# Sequence variants of a minibinder against a TNase-like protein

The target is a TNase-like domain-containing protein from Oscillatoriales, possibly a single domain of it: MVLVPVKVHSIVDGDTIKIIHRKGVINSRCRWIDCPEKGTKWGEEAKKYLEDLIFSNKELFFIEEYGADKYGRLLADWFIGSRELNIQVEMIRQGLAWDLLPLVRYNLPKRGILLCCDILMAQYEAYQQNLGIWGDKDFVLPGVRRMF

The starting design is a 64-residue minibinder: MTKEEKELERLAEVLKKFAEKLKKEPDENIEKILDEFMDILQKNFTDFGKGGEEFEKLIDEFLN

Co-folded model of the target and the binder:
Amino acid sequence: MVLVPVKVHSIVDGDTIKIIHRKGVINSRCRWIDCPEKGTKWGEEAKKYLEDLIFSNKELFFIEEYGADKYGRLLADWFIGSRELNIQVEMIRQGLAWDLLPLVRYNLPKRGILLCCDILMAQYEAYQQNLGIWGDKDFVLPGVRRMF
Amino acid sequence: MTKEEKELERLAEVLKKFAEKLKKEPDENIEKILDEFMDILQKNFTDFGKGGEEFEKLIDEFLN
């Protein structure tokens, strides 16, 4: 519902950052994507891309909150320029993340369903262009999660 | 273009058309919209009856 401007403190990895929130610095995890592990080739590429994207636009970073995960991190959607650029979709578009979309029926608002569509379409485009992880035949997706 | 690439392209077009339709739908129709979304996924990603091996190959290529 509410999209709020937030200052980013630092980047932890491609899907986790530290933000300056009401009462201090907290971890935020973006929703519905996963990035390669920190310390791996593609994990470092994802972190670098995210860092450049956010800090090239540092007064334009916004979040939409979805509560805390089981580790106490703020689950959120991340944006540049209000809703002009969804960062999750951009990471997927570059082949630096893959989807963790919930394939079980949830009560999603229309915006949530549209975001799912955007993620899936962006992933297809990255795959077709052999971008990032999709161009690396040695890269293996963790686990057994289905693409769709 | 390979057969698999054509099927992935068709899927992307289906998702694009669905998203455009969704943007025009009233918000009070959310349950209908979610049903349509799940139907698209089931018909295009989990329908093994029409080509189970080709579908599994498509999923593997999409993951890799």
């Amino acid at each position: 519902m509410v999209l709020v401007p937030v200052k980013v403190h630092s980047i932890v990895d491609g899907d986790t950052i530290k933000i300056i929130h009401r009462k201090g610095v907290i971890n935020s995890r973006c929703r519905w994507i996963d990035c390669p592990e920190k310390g791996t080739k593609w994990g470092e590429e994802a972190k670098k891309y995210l860092e450049d994207l956010i800090f090239s636009n540092k007064e334009l970073f916004f979040i939409e909150e979805y509560g805390a995960d089981k580790y106490g991190r703020l689950l959120a959607d991340w944006f540049i320029g209000s809703r002009e650029l969804n960062i999750q979709v951009e990471m997927i578009r570059q082949g630096l993340a893959w989807d963790l979309l919930p394939l079980v029926r949830y009560n999603l608002p229309k915006r949530g369903i549209l975001l799912c569509c955007d993620i899936l379409m962006a992933q297809y485009e990255a795959y077709q262009q052999n971008l990032g992880i999709w161009g690396d035949k040695d890269f293996v997706l963790p686990g057994v999660r289905r693409m769709f | 273009m390979t057969k698999e690439e054509k099927e992935l392209e068709r899927l992307a077009e289906v998702l694009k058309k669905f998203a455009e339709k969704l943007k025009k739908e009233p918000d009070e129709n959310i349950e209908k919209i979610l049903d349509e979304f799940m139907d698209i996924l089931q018909k295009n990603f989990t329908d093994f009856g029409k080509g189970g091996e080709e579908f599994e190959k498509l999923i593997d290529e999409f993951l890799n």

The site centers on a target helix running from Lys110 to Gln128. The binder's first helix lies along it, with Leu8 and Ala12 against the target's Tyr124, Leu15 against Leu120 and Met121, and Phe18 against Ile113 and Cys117. The binder's second helix meets the same target helix and the loop before it. Throughout, residues numbered up to 64 belong to the binder, and higher numbers to the target.

All structures and binding outcomes here are predictions, with no laboratory measurement behind them. Each step mutates the current lead, the best design so far, and is compared with it.

## Step 1: I30T and N64K

With I30T and N64K together, computed binding goes down, and the starting design stays. Ile30, in helix 2, rests against the target's Pro109 and Lys110, while the terminal Asn64 has no stable contact. The variant cannot be placed reliably on the target. A smaller, more polar threonine may weaken the packing, but the effects of the two mutations cannot be separated.

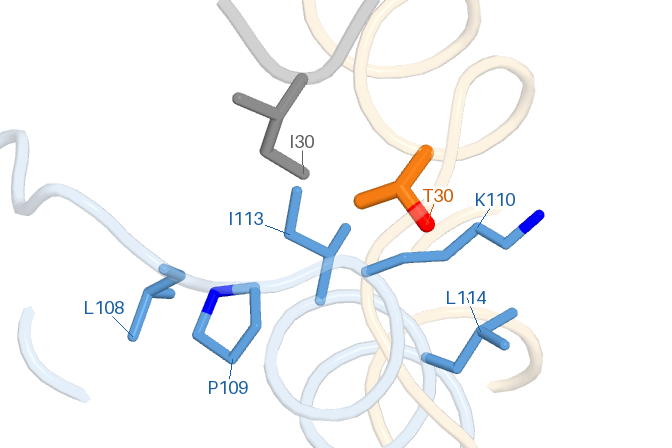
I30T laid onto the earlier pose near Pro109 and Lys110, with the old side chain gray, the new one orange and target residues blue. Each close-up shows one of several predicted models, with close polar atoms joined by dashes; the text counts only contacts that most of the models share.

## Step 2: A12K

A12K is computed to be favorable and becomes the current lead. In helix 1, alanine touches only the target's Tyr124. Lysine keeps that contact and reaches farther, forming a salt bridge with Glu125 and a hydrogen bond to Gln128, which probably explains the gain.

The binder also shifts. Its Glu9 now hydrogen-bonds to Gln128, Leu15 reaches Tyr124 and Met38 meets Pro102, while Lys23 loses its backbone bond to Lys110 and Phe45 leaves Phe148.

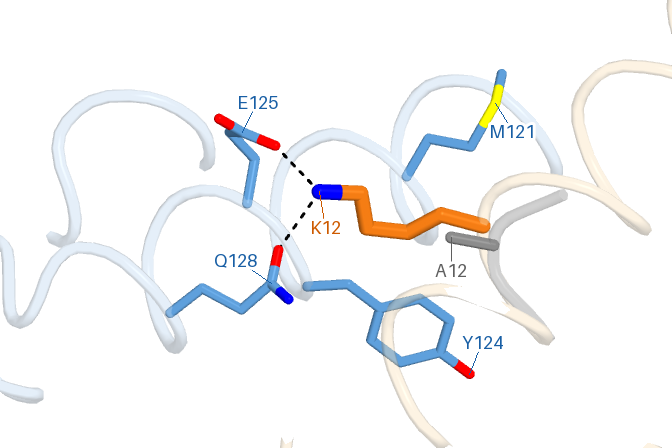
A12K beside the target's Tyr124, Glu125 and Gln128.

## Step 3: L22R and P26I

Pairing L22R with P26I sends computed binding sharply down, and both are dropped. Leu22, late in helix 1, nestles against Lys110, Ile113 and Leu114, whereas Pro26 in the following loop has no steady partner. No trustworthy pose emerges for the variant. Arginine may be a poor match for a hydrophobic patch beside a lysine, though losing proline could also disturb the turn.

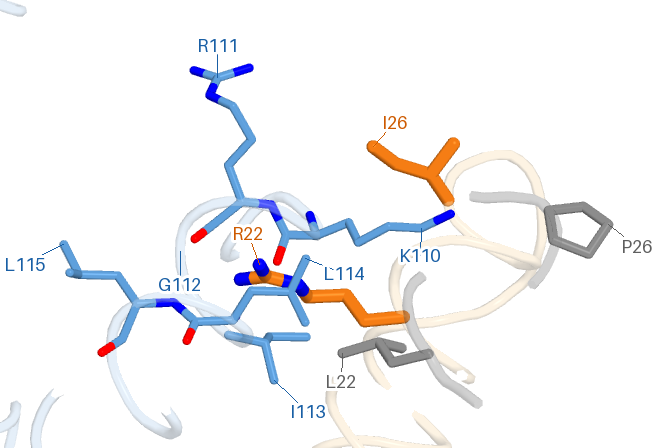
L22R and P26I overlaid on the earlier pose, by the target's Lys110, Ile113 and Leu114.

## Step 4: D35K

D35K is computed to be strongly unfavorable and is left behind. Asp35, in helix 2, only grazes Arg105 and Tyr106 in the current lead, and the lysine variant's placement is uncertain. Such light contacts do not explain so large a loss, although repulsion between lysine and Arg105 is plausible.

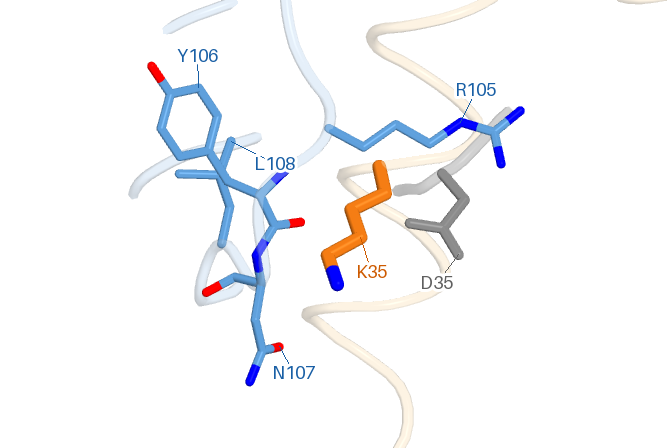
D35K overlaid on the earlier pose, near the target's Arg105 and Tyr106.

## Step 5: L34S

Computed binding goes up substantially with L34S, which joins A12K in the current lead. Leucine at this helix 2 position leans on Ile113. Serine retains that contact, adds Asn107 and hydrogen-bonds to the backbone of Leu108. The binder's Lys23 also regains its backbone bond to Lys110. A small hydroxyl side chain seems to suit this spot because the target loop offers a backbone partner that leucine's side chain cannot bond with.

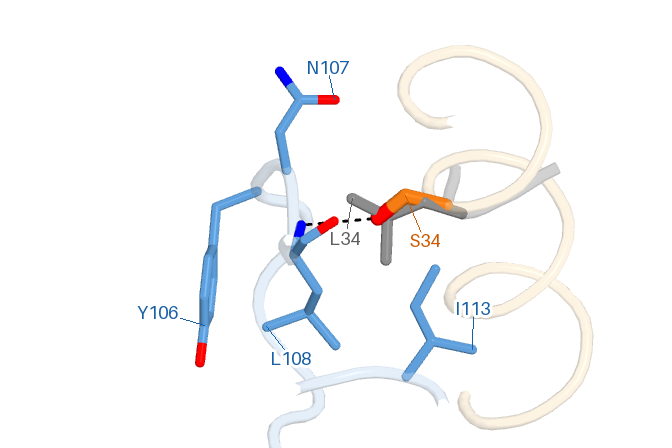
L34S with the target's Asn107, Leu108 and Ile113.

## Step 6: F45I

F45I leaves computed binding about level, so the lead stands. Phe45, in the loop after helix 2, now lies against Val144. Isoleucine keeps that neighbor, adds Pro102 and makes a backbone hydrogen bond to Arg145. The extra contacts bring no evident benefit.

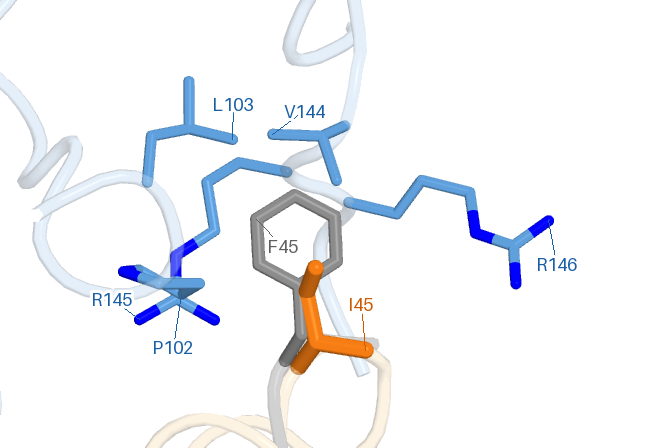
F45I near the target's Pro102, Val144 and Arg145.

## Step 7: F45V

With F45V, computed binding again holds steady, and the lead keeps phenylalanine. Valine trades Val144 for Pro102 and Arg145, while the binder's Asp35 gains a hydrogen bond to the Asn107 backbone. This loop position appears to accept hydrophobic side chains of several sizes.

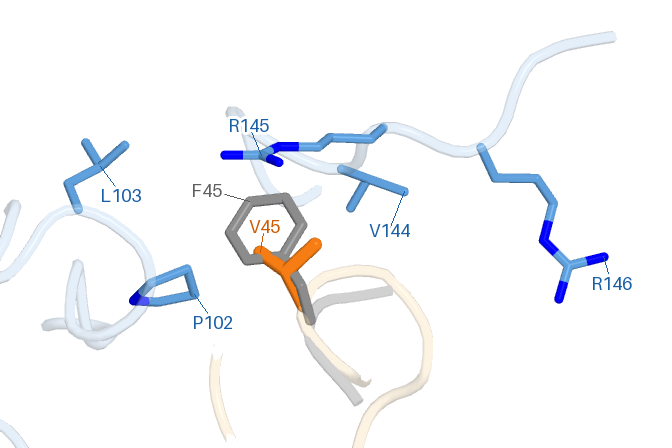
F45V among the target's Pro102, Val144 and Arg145.

## Step 8: E31K

E31K is computed to be roughly neutral and is not kept. Glutamate and lysine alike just brush Asn107 from helix 2, so the position is probably too peripheral for its charge to matter.

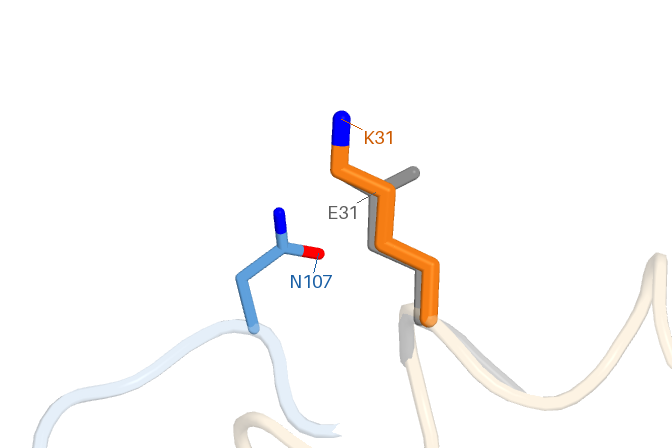
E31K beside the target's Asn107.

## Step 9: Q42Y

Computed binding goes down steeply with Q42Y, and glutamine stays. Gln42, late in helix 2, makes only glancing contact with Val104, while tyrosine settles against Leu103. Elsewhere, the binder's Met38 loses Leu108 and Lys12 adds packing against Glu125. The bulky ring may disturb how helix 2 sits against the target.

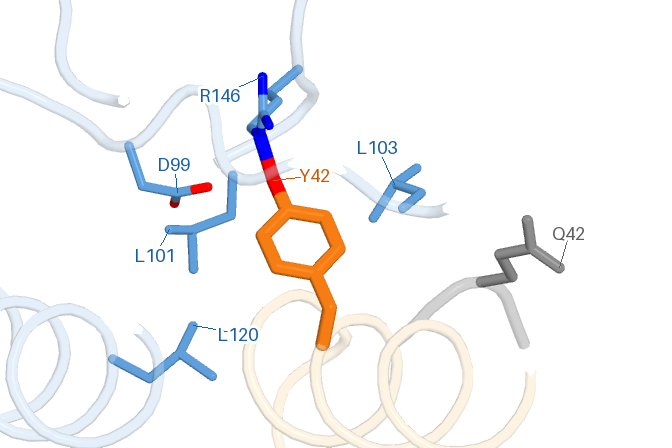
Q42Y near the target's Leu101 and Leu103, with the old binder laid onto the new pose.

## Step 10: F48Y

F48Y is computed to be highly unfavorable, leaving the lead unchanged. From helix 3, Phe48 sits among Gln123, Tyr124, Tyr127, Trp134 and Phe148. Tyrosine keeps only Phe148, hydrogen-bonding to its backbone, and the binder's Glu4 gains a bond to Tyr127. The largely aromatic pocket likely accommodates the added hydroxyl poorly, and the new bonds seem not to repay the lost packing.

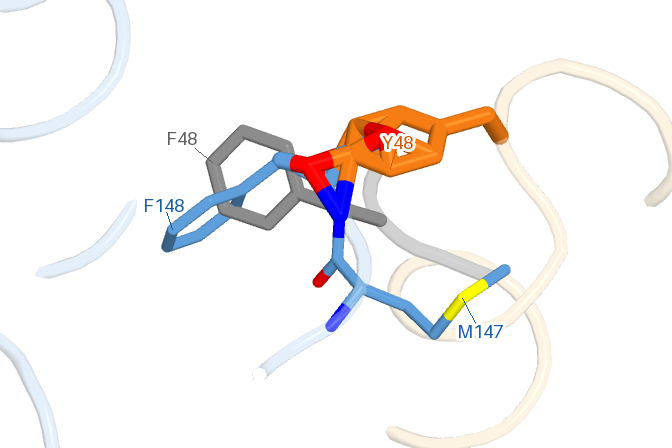
F48Y by the target's Met147 and Phe148, with the old binder laid onto the new pose.

## Step 11: E25A and F45V

When E25A and F45V come together, computed binding goes up, and both loop mutations are carried forward. Ala25 preserves the backbone hydrogen bond that Glu25 makes to Lys110. Val45 gives up phenylalanine's Val144 contact and only skims Arg146 and Met147. F45V alone is neutral in step 7, which points to E25A or to the combination, but the contacts offer no clear reason.

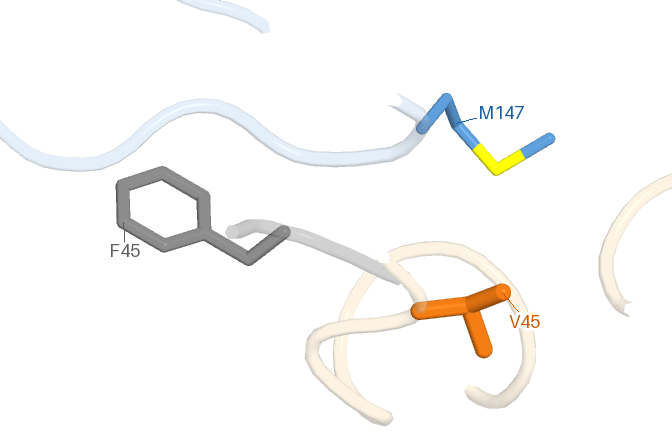
F45V near the target's Met147, with the old binder laid onto the new pose.

## Step 12: F18I

F18I makes little difference to computed binding and is set aside. Phe18, in helix 1, covers Ile113 and Cys117, whereas isoleucine scarcely reaches Cys117. The binder's Phe48 meanwhile gains Gln123 and loses Phe148. The ring at position 18 appears dispensable, perhaps because neighboring side chains cover the same patch.

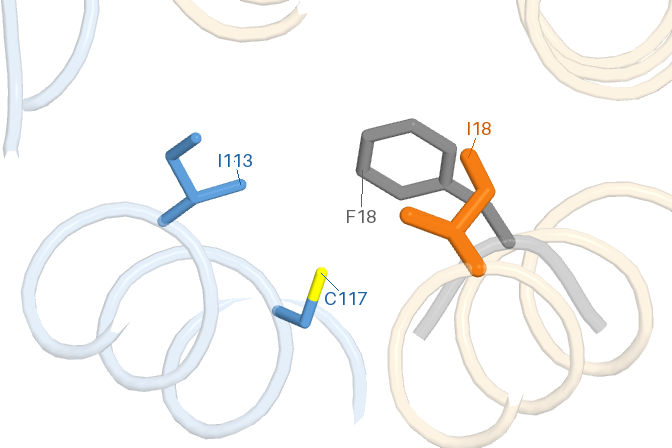
F18I facing the target's Ile113 and Cys117.

## Step 13: Q42F

Q42F drives computed binding far down, so the lead is retained. Glutamine's faint contact with Val104 gives way to a faint one with Pro102, and the binder's Phe48 loses Phe148. Both aromatic replacements fare badly here, suggesting that the cause is ring bulk or the loss of glutamine's amide.

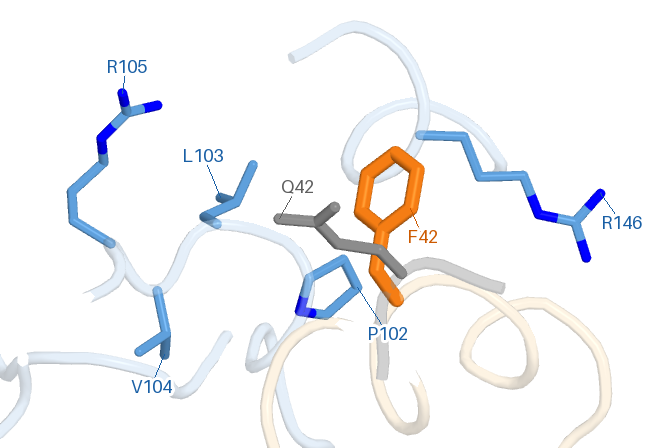
Q42F beside the target's Pro102, Leu103 and Val104.

## Step 14: G51M

G51M is computed to be favorable and enters the current lead. Gly51, in helix 3, has no lasting target contact, and methionine only lightly touches Tyr124. The binder's Gln42 picks up Pro102 as Ile30 loses Pro109. These small changes hardly explain the gain. One possibility is that replacing flexible glycine steadies the helix carrying Phe48.

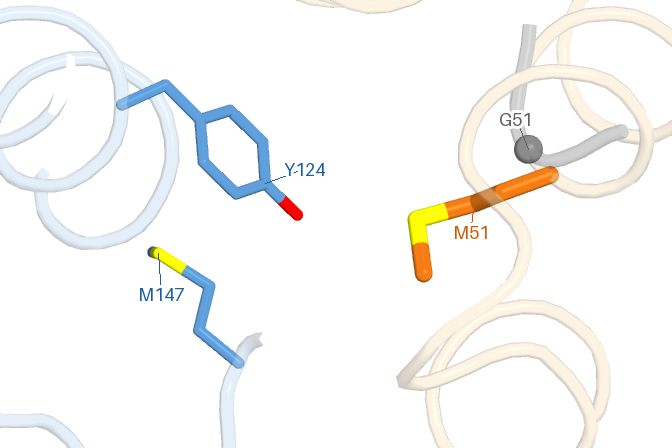
G51M with the target's Tyr124 and Met147.

## Step 15: A19S

Computed binding is essentially unchanged by A19S, and alanine stays. Ala19 sits against Cys117 from helix 1, while serine makes marginal contact with Cys117 and Leu114. Either small side chain seems to fit.

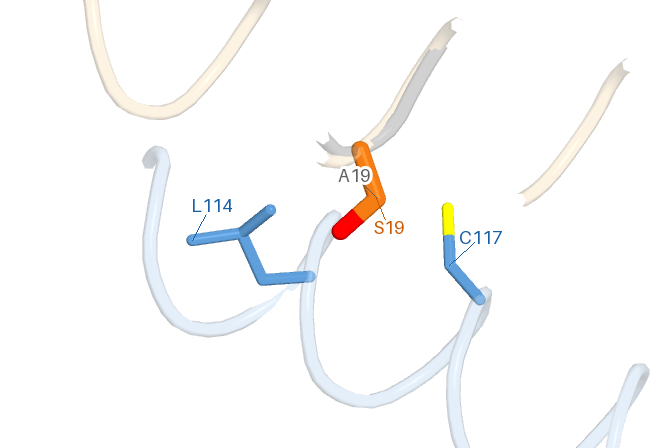
A19S near the target's Leu114 and Cys117.

## Step 16: D39W

D39W comes out about even in computed binding and is not adopted. Asp39, in helix 2, lies against Tyr106 and hydrogen-bonds to it. Tryptophan also lies against Tyr106, bonding through its backbone instead. Keeping both kinds of interaction may be why such different residues perform alike.

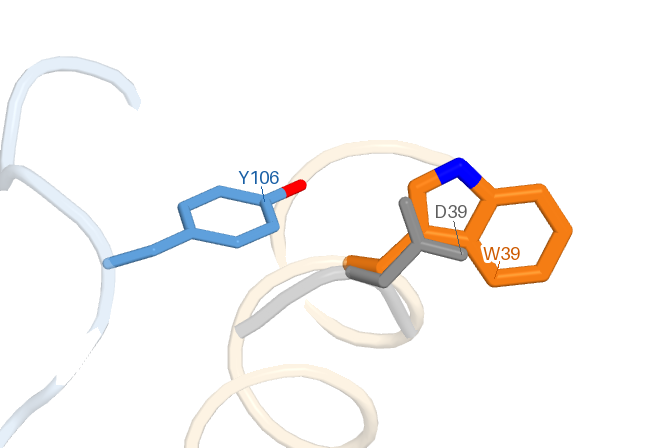
D39W beside the target's Tyr106.

## The final design

The best design in the series is the lead from step 14. It carries A12K, E25A, L34S, F45V and G51M, with computed binding far above the start and a confidently predicted interface.

Its sequence is: MTKEEKELERLKEVLKKFAEKLKKAPDENIEKISDEFMDILQKNVTDFGKMGEEFEKLIDEFLN

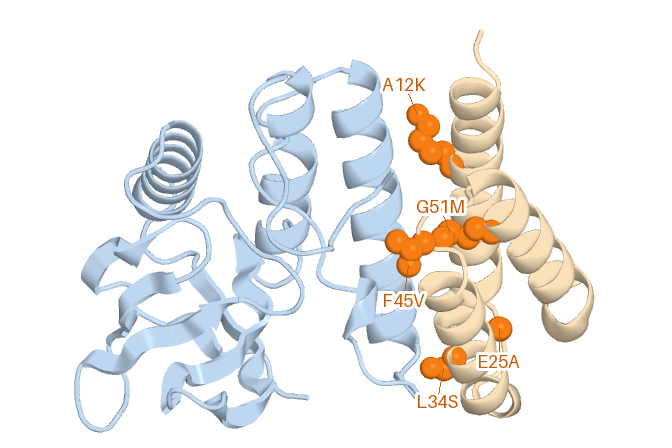
The final complex, with the target pale blue, the binder pale orange and side chains that differ from the start as orange spheres.

## What this target wants from a binder

The predictions favor a hydrophobic face along the target helix, supplied by the binder's Leu8, Leu15, Leu22 and Phe37, with Met38 and Leu41 reaching the stretch from Leu101 to Leu108. At position 48 they prefer phenylalanine to tyrosine against the target's aromatic residues.

Around that core, they favor well-placed polar groups: lysine at 12 for Glu125 and Gln128, serine at 34 for the Leu108 backbone, and glutamine at 42, which in the final model hydrogen-bonds to the backbone of Leu101, Pro102 and Val104. Methionine is preferred to glycine at 51, and Ala25 with Val45 is favored as a pair. Positions 18, 19, 31, 39 and 45 tolerate the single substitutions tried.

The predictions argue against aromatic rings at 42, lysine at 35 and a hydroxyl on the ring at 48. They also disfavor arginine at 22 and threonine at 30, though each is tested only alongside a second mutation.